The target is a PqqD family protein from a Bdellovibrionales bacterium: MWKQHKDVVTQENKEGAFLLHMQTGVYFGLDEVGKIIWSQLKNSCNTKDIYEFIASSYNIPIHQAKSDTLEFIQHLQENELIVEEL

The starting design is a 94-residue minibinder: MKNKLSFGMIKFRIYFKNGKLYVKDEDTGDFIFTIDYSELKKLDDEKEIKKLANKIAEKIKKYNKLFRYNPFLVKRFKERIKKIKKEEEEKEKQ

Here is the predicted structure of the unmutated complex.
Amino acid sequence: MWKQHKDVVTQENKEGAFLLHMQTGVYFGLDEVGKIIWSQLKNSCNTKDIYEFIASSYNIPIHQAKSDTLEFIQHLQENELIVEEL
Amino acid sequence: MKNKLSFGMIKFRIYFKNGKLYVKDEDTGDFIFTIDYSELKKLDDEKEIKKLANKIAEKIKKYNKLFRYNPFLVKRFKERIKKIKKEEEEKEKQ
Repeated sequence: MWKQHKDVVTQENKEGAFLLHMQTGVYFGLDEVGKIIWSQLKNSCNTKDIYEFIASSYNIPIHQAKSDTLEFIQHLQENELIVEEL
Repeated sequence: MKNKLSFGMIKFRIYFKNGKLYVKDEDTGDFIFTIDYSELKKLDDEKEIKKLANKIAEKIKKYNKLFRYNPFLVKRFKERIKKIKKEEEEKEKQ
């Protein structure tokens, strides 16, 4: 469903990730959870698989994981960091 | 405050406007760092420009714990600073 934009440069470390959108010139810093979601988007991935993984990994209610994950994905989309794929 | 999963993201830009270089949080509008062109102009070599790039990285790190220091980021900041300096120097010649 979603995939990282080809023009976003990524640098990951143990604690998070740094992104630079080469077309917009905007810098982004992600925390550890944001990095994990971002890593799932290296290949095309649907949002349900992502939030189910997050819910299981962090032992939180699925409805909370869904809400938080979809909000984060919308922020990525609004900043042109990801593109939709069929 | 609930034990909700927190997804932190800092969004910022480095740009030049009205005789100053700014580092700005694009979500809050806070100015993380600024330097006047009169001081920026004095930075003549790679070592001095790299020191400024490192200073910017440290200011962002102190501003927001989500930002992680990375030598690649300092390289990108240095490249951005050099581009700004070149563009402003060309304007002075016109």

The site spans a sheet and the helices beside it. The binder's first strand pairs with the target's strand at Tyr27 and Gly29. A binder loop reaches the target's helices around Val33, Ile37 and Phe72, while another loop and the binder's third helix cover Phe18 and Tyr27 on the sheet.

All structures and outcomes here are computed, and none has been measured. Substitutions are always in the binder, and each candidate is built on the current lead, the best design so far.

## Candidate 1

Problem: Is Lys4Glu with Lys11Val and Phe67Leu predicted to bind worse? Lys4 touches the target's Asp68, and Phe67 its Phe18. Lys11 lies against the target's Val26 and Phe28 and hydrogen-bonds to Asn79.

Solution: Yes, far worse. The binder cannot be placed reliably, so new contacts are unknown. Valine cannot make lysine's hydrogen bond and glutamate could repel Asp68, but neither effect is isolated.

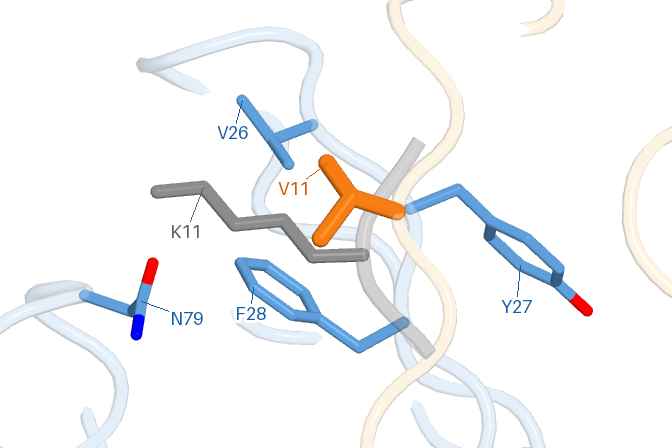
Lys11Val near the target's Val26, Phe28 and Asn79, with the old side chain gray, the new one orange and target residues blue. The close-ups each come from a single predicted structure, whose polar contacts are dashed; the description keeps to bonds found in a majority of the models.

## Candidate 2

Problem: Do Phe7Pro, Gly8Lys and Arg68Phe help or hurt predicted binding? Phe7 touches the target's Val33, Ile37, Asp68, Thr69 and Phe72. Gly8's backbone bonds to the target's Asp31, and Arg68 forms a salt bridge with its Glu15.

Solution: They help, and become the current lead. Pro7 keeps the three hydrophobic partners, Lys8 adds side-chain contact with Asp31, and Phe68 spreads from the target's Asn13 to Phe18. Proline may also stiffen the loop, though the credit is shared.

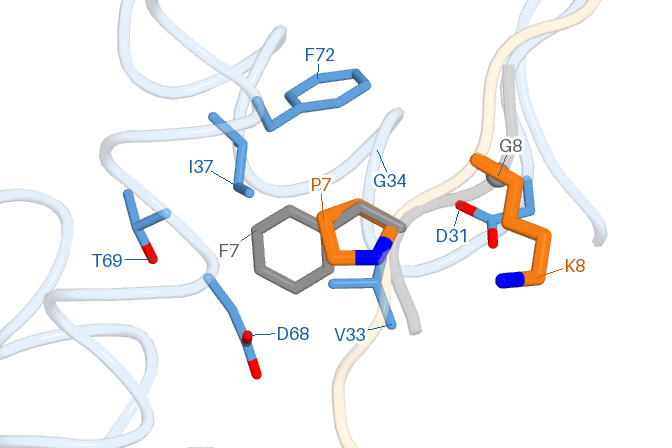
Phe7Pro and Gly8Lys beside the target's Asp31, Val33, Ile37 and Phe72.

## Candidate 3

Problem: Arg76, in the third helix, rests on the target's Leu20. Which is predicted to bind more strongly, Arg76Ile or the current lead?

Solution: Neither; they look equivalent, and the lead stays. Ile76 touches the target's Tyr27 instead, perhaps trading one nonpolar contact for a comparable one.

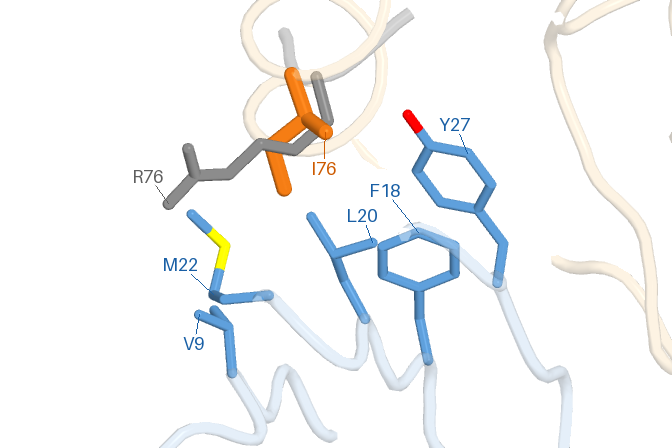
Arg76Ile near the target's Leu20 and Tyr27.

## Candidate 4

Problem: Could Phe67Met and Leu73Asn cost the binder some predicted grip? Both original residues touch the target's Phe18, and Leu73 also reaches its Tyr27.

Solution: Yes, the modelled grip loosens and the pair is dropped. Met67 still meets Phe18, but Asn73 has no lasting contact, and neighboring contacts shift. A polar amide probably suits this aromatic patch poorly.

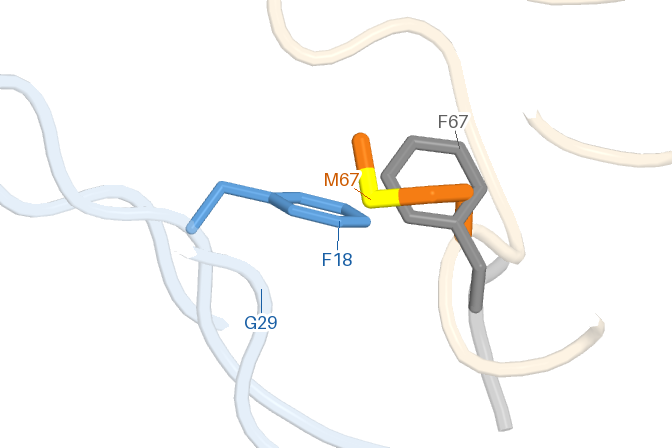
Phe67Met beside the target's Phe18 and Gly29.

## Candidate 5

Problem: Phe77, in the third helix, sits against the target's Tyr27. Is Phe77Tyr expected to bind worse?

Solution: Yes, far worse, so phenylalanine stays. Tyr77 loses its hold on the target, and the binder's Lys11 and Phe68 shed contacts too. The added hydroxyl may find neither room nor a hydrogen-bond partner.

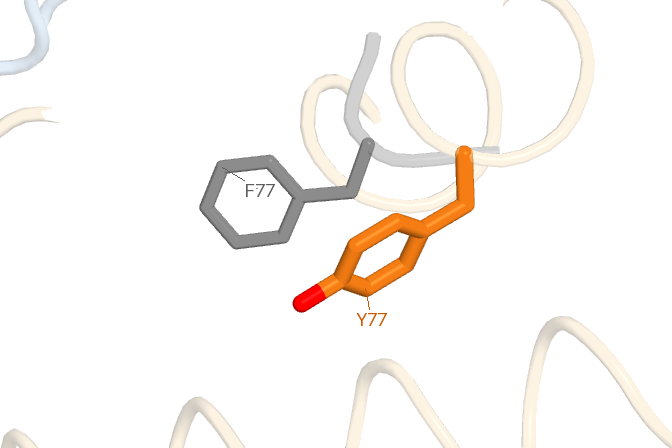
Phe77Tyr, with the old binder laid onto the new pose and no target residue close enough to draw.

## Candidate 6

Problem: Do Phe12Asn and Phe67Met help or hurt in the prediction? Phe12 meets the target's Tyr27 through both backbone and ring, while Phe67 touches its Phe18.

Solution: They hurt badly, leaving no trustworthy binding arrangement, and are discarded. Met67 kept its contact in candidate 4, so suspicion falls on asparagine, which is polar and a poor strand former.

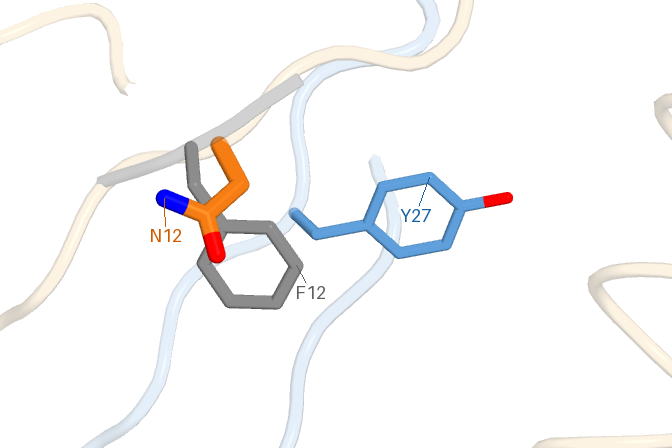
Phe12Asn beside the target's Tyr27.

## Candidate 7

Problem: How does Lys50Glu with Arg76Lys rank against the current lead in predicted binding? Lys50, in the second helix, is off the interface, and Arg76 touches the target's Leu20.

Solution: The variant appears stronger and takes the lead. Lys76 keeps the Leu20 contact and Glu50 makes none, so the contacts do not explain the gain.

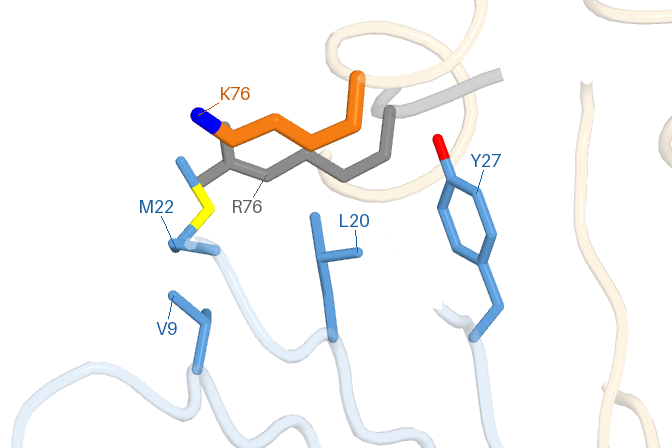
Arg76Lys near the target's Leu20 and Tyr27.

## Candidate 8

Problem: Leu66, in a loop, touches the target's Asp31. Could Leu66Ile weaken the modelled grip?

Solution: No, the predicted grip tightens, and Ile66 is kept. It touches the target's Leu30 as well as Asp31. Branching closer to the backbone may give a better fit along the strand's edge.

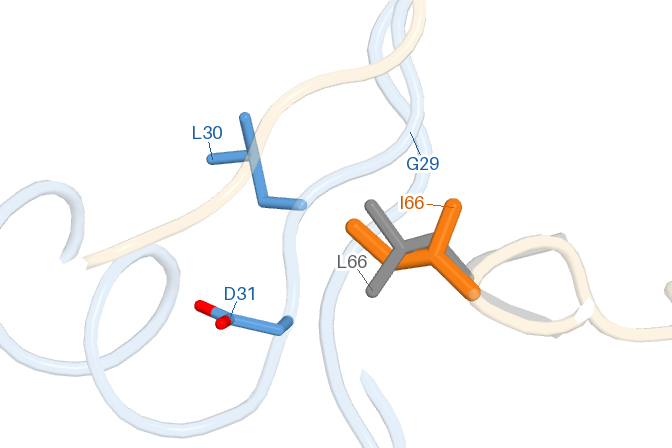
Leu66Ile beside the target's Leu30 and Asp31.

## Candidate 9

Problem: Glu46, in the second helix, has no regular contact with the target. Is Glu46Asp predicted to bind worse?

Solution: No, about equally, and the lead is unchanged. Asp46 keeps the charge and also stays off the interface, which probably explains the tie.

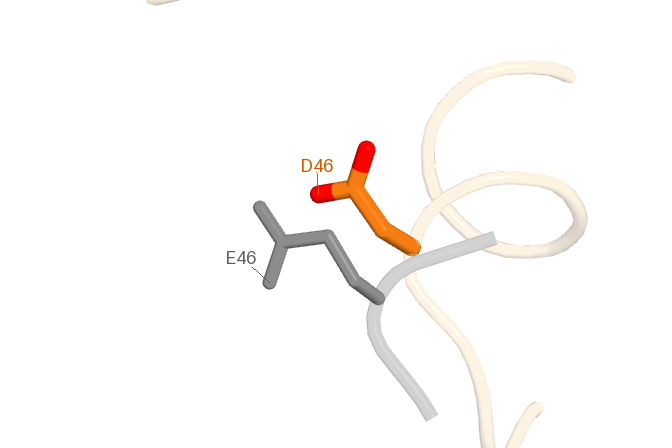
Glu46Asp, with no target residue close enough to draw.

## Candidate 10

Problem: Do Lys11Glu and Phe72Ile help or hurt modelled binding? Lys11 touches the target's Val26, Phe28 and Asn79, and the binder's Phe72 covers the target's Val9 and Gln11.

Solution: They hurt greatly and are dropped. Glu11 loses the hydrogen bond to Asn79, and Ile72 no longer reaches Val9. Both replacements are shorter, and either loss could matter.

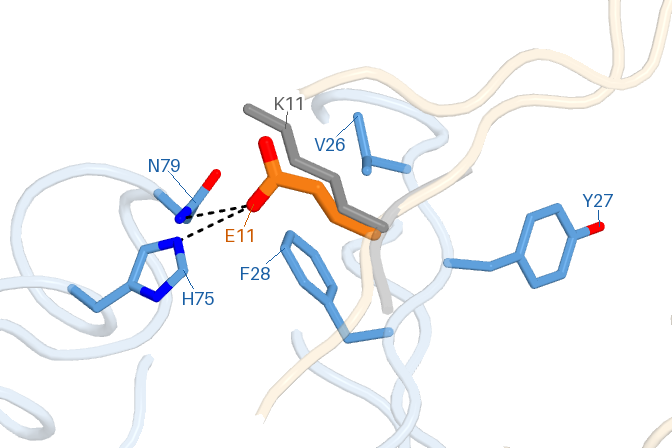
Lys11Glu near the target's Val26, Phe28 and Asn79.

## Candidate 11

Problem: Which has the stronger predicted binding, the current lead or Leu5Gly with Lys65Pro? Leu5 touches the target's Val33, Tyr58, Ile60 and Asp68, while Lys65 has no stable partner there.

Solution: The variant looks stronger and becomes the lead. Gly5 only grazes the target and Pro65 stays clear, so their contacts offer no explanation. Glycine may let one loop relax, or proline may steady the other.

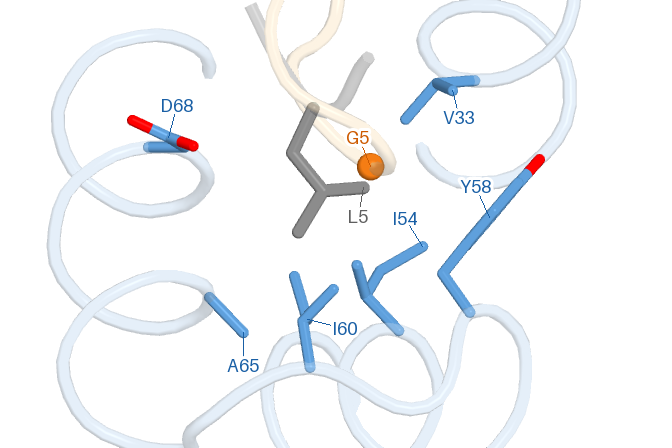
Leu5Gly near the target's Val33, Tyr58, Ile60 and Asp68.

## Candidate 12

Problem: Could Pro7Gly and Phe12Tyr loosen the predicted hold? Pro7 nestles against the target's Val33, Ile37 and Phe72, and Phe12 pairs with its Tyr27.

Solution: Yes, the modelled hold loosens, and the lead stands. Tyr12 keeps Tyr27 and adds the target's Phe28, but Gly7 merely brushes the helices. Losing proline's nonpolar ring and rigidity is a plausible cause, though tyrosine may contribute.

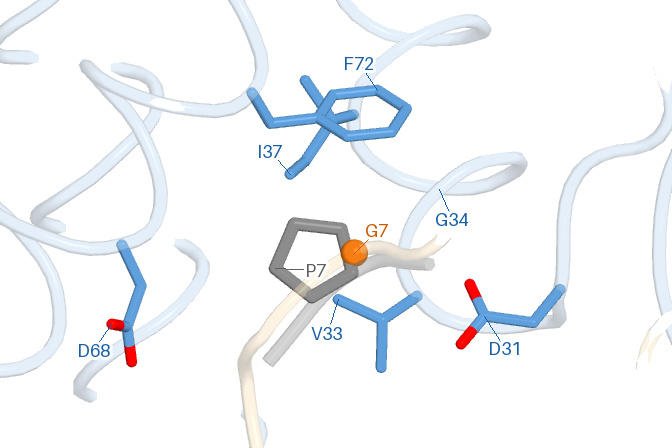
Pro7Gly beside the target's Val33, Ile37 and Phe72.

## Candidate 13

Problem: Is Asn3Glu with Met9Phe and Phe12Tyr expected to bind worse? Asn3 makes no consistent contact, Met9 lies among the target's Phe28, Leu30 and Phe72, and Phe12 meets its Tyr27.

Solution: Yes, worse, and none is kept. Phe9 adds the target's His75 and Tyr12 preserves the pairing, but Glu3 sits near the target's Asp68. Repulsion between those acids may be part of the cost.

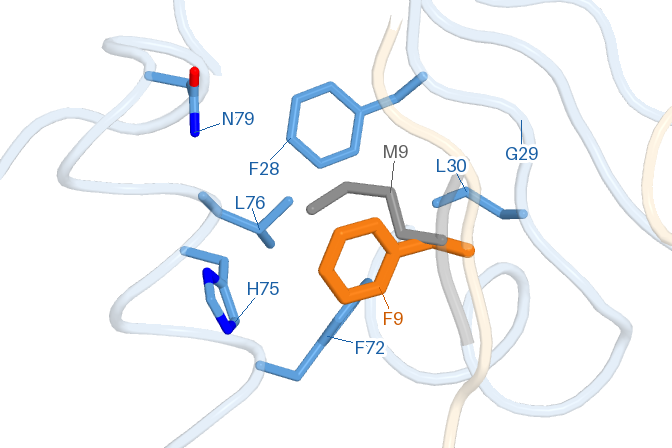
Met9Phe among the target's Phe28, Leu30, Phe72 and His75.

## Candidate 14

Problem: Do Phe12Ile and Arg13Leu help or hurt in the model? Phe12 lies on the target's Tyr27, and Arg13 hydrogen-bonds to the backbone of its Thr24.

Solution: Neither; predicted binding is about level, so the lead remains. Ile12 keeps only the backbone bond, and Leu13 skims the target's Val26. The binder's Arg80 gains hydrogen bonds to the target's Gly25 and Tyr27, which may compensate.

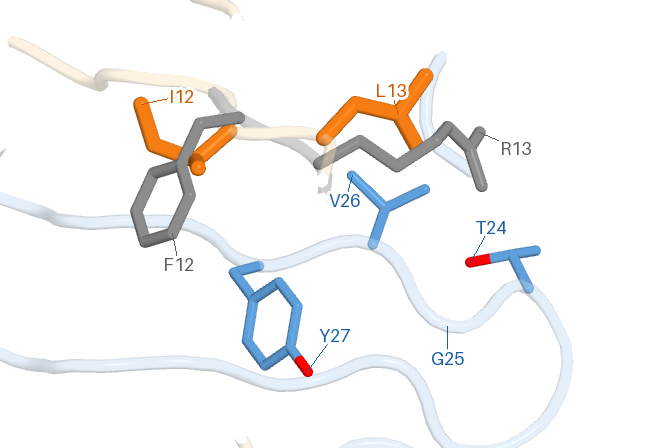
Phe12Ile and Arg13Leu along the target's Thr24 to Tyr27.

## Candidate 15

Problem: How does Pro7Phe with Ile10Asp rank against the current lead in the prediction? Pro7 touches the target's Val33, Ile37 and Phe72, while Ile10 covers its Gly29 and bonds to that residue's backbone.

Solution: The lead is predicted to bind far more strongly. Phe7 reaches more of the target's helices, but Asp10 retains only the backbone bond. A charge probably makes a poor substitute for nonpolar cover over Gly29.

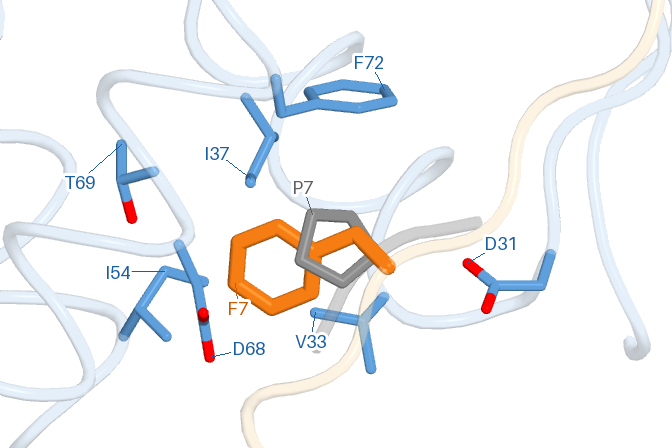
Pro7Phe among the target's Val33, Ile37, Ile54 and Phe72.

## Candidate 16

Problem: Could Tyr69Pro and Leu73Val cost some modelled grip? Tyr69, in a loop, grazes the target's Asn13, and Leu73 touches its Phe18.

Solution: No, the predicted grip tightens, giving a new lead. Pro69 is off the interface and Val73 keeps Phe18, which the binder's Lys76 and Phe77 now touch too, as Lys76 leaves Leu20. The smaller valine may let the helix settle closer, or proline may shape the preceding loop.

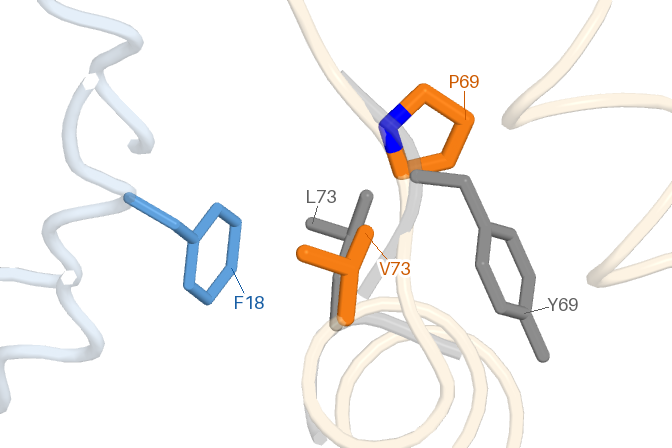
Leu73Val and Tyr69Pro with the target's Phe18.

## Candidate 17

Problem: Ile10 and Phe12 pair with and rest on the target's Gly29 and Tyr27, respectively. Is Ile10Tyr with Phe12Tyr predicted to bind worse?

Solution: Yes, far worse, and both are dropped. The backbone pairing survives, but both side-chain contacts vanish, as does the bond from Arg13 to the target's Thr24. Two large rings with polar tips may fit poorly against this sheet.

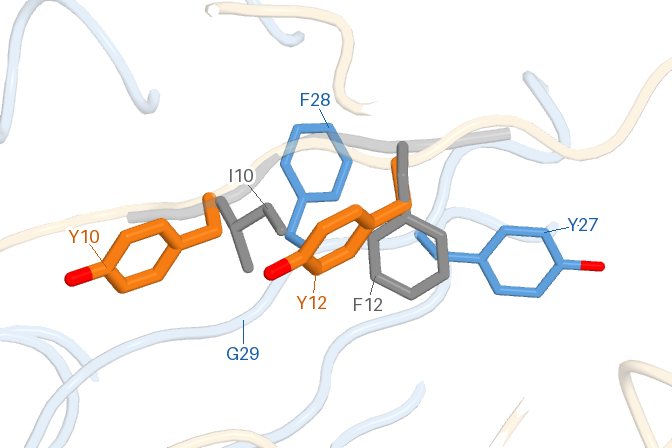
Ile10Tyr and Phe12Tyr opposite the target's Tyr27, Phe28 and Gly29.

## Candidate 18

Problem: Do Pro7Phe, Ile10Phe and Val73Leu help or hurt predicted binding? Pro7 touches the target's Val33, Ile37 and Phe72, Ile10 its Gly29, and Val73 its Phe18.

Solution: They hurt severely, and the lead holds. Phe7 and Leu73 gain contacts and Phe10 keeps Gly29, yet the binder's Lys76 and Phe77 leave Phe18. The added bulk may disturb the fit, though no single substitution can be blamed.

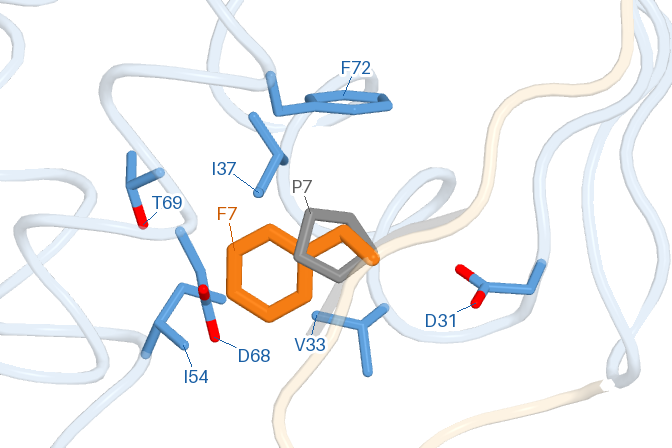
Pro7Phe beside the target's Val33, Ile37, Asp68 and Phe72.

## What this target wants

The best design is candidate 16, predicted to bind far better than the start: MKNKGSPKMIKFRIYFKNGKLYVKDEDTGDFIFTIDYSELKKLDDEKEIEKLANKIAEKIKKYNPIFFPNPFVVKKFKERIKKIKKEEEEKEKQ

It carries Leu5Gly, Phe7Pro, Gly8Lys, Lys50Glu, Lys65Pro, Leu66Ile, Arg68Phe, Tyr69Pro, Leu73Val and Arg76Lys.

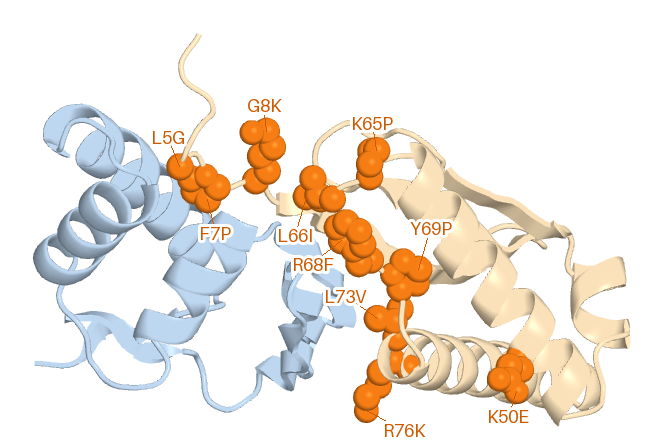
The final complex, with the target pale blue, the binder pale orange and side chains that differ from the start as orange spheres.

The predictions favor a binder whose backbone at positions 8, 10 and 12 pairs with the target's Asp31, Gly29 and Tyr27. They favor branched, nonpolar Ile10 over Gly29, and long Lys11 reaching Asn79. Position 12 suits phenylalanine, although isoleucine is tolerated alongside Leu13. Compact Pro7 and flexible Met9 cover the target's hydrophobic patch around Phe72, and Ile66 fits beside its Asp31.

Around the target's Phe18, the models favor the binder's Phe67, Phe72 and Phe77, with small Val73 and the carbon chain of Lys76. Phe77 also meets the target's Tyr27, and tyrosine there is the clearest single substitution to avoid.

Other cautions come from combined substitutions and are less certain. The predictions disfavor replacing Ile10 or Lys11, asparagine or tyrosine at 12, asparagine at 73, glycine or a return to phenylalanine at 7, and acidic residues near the target's Asp68.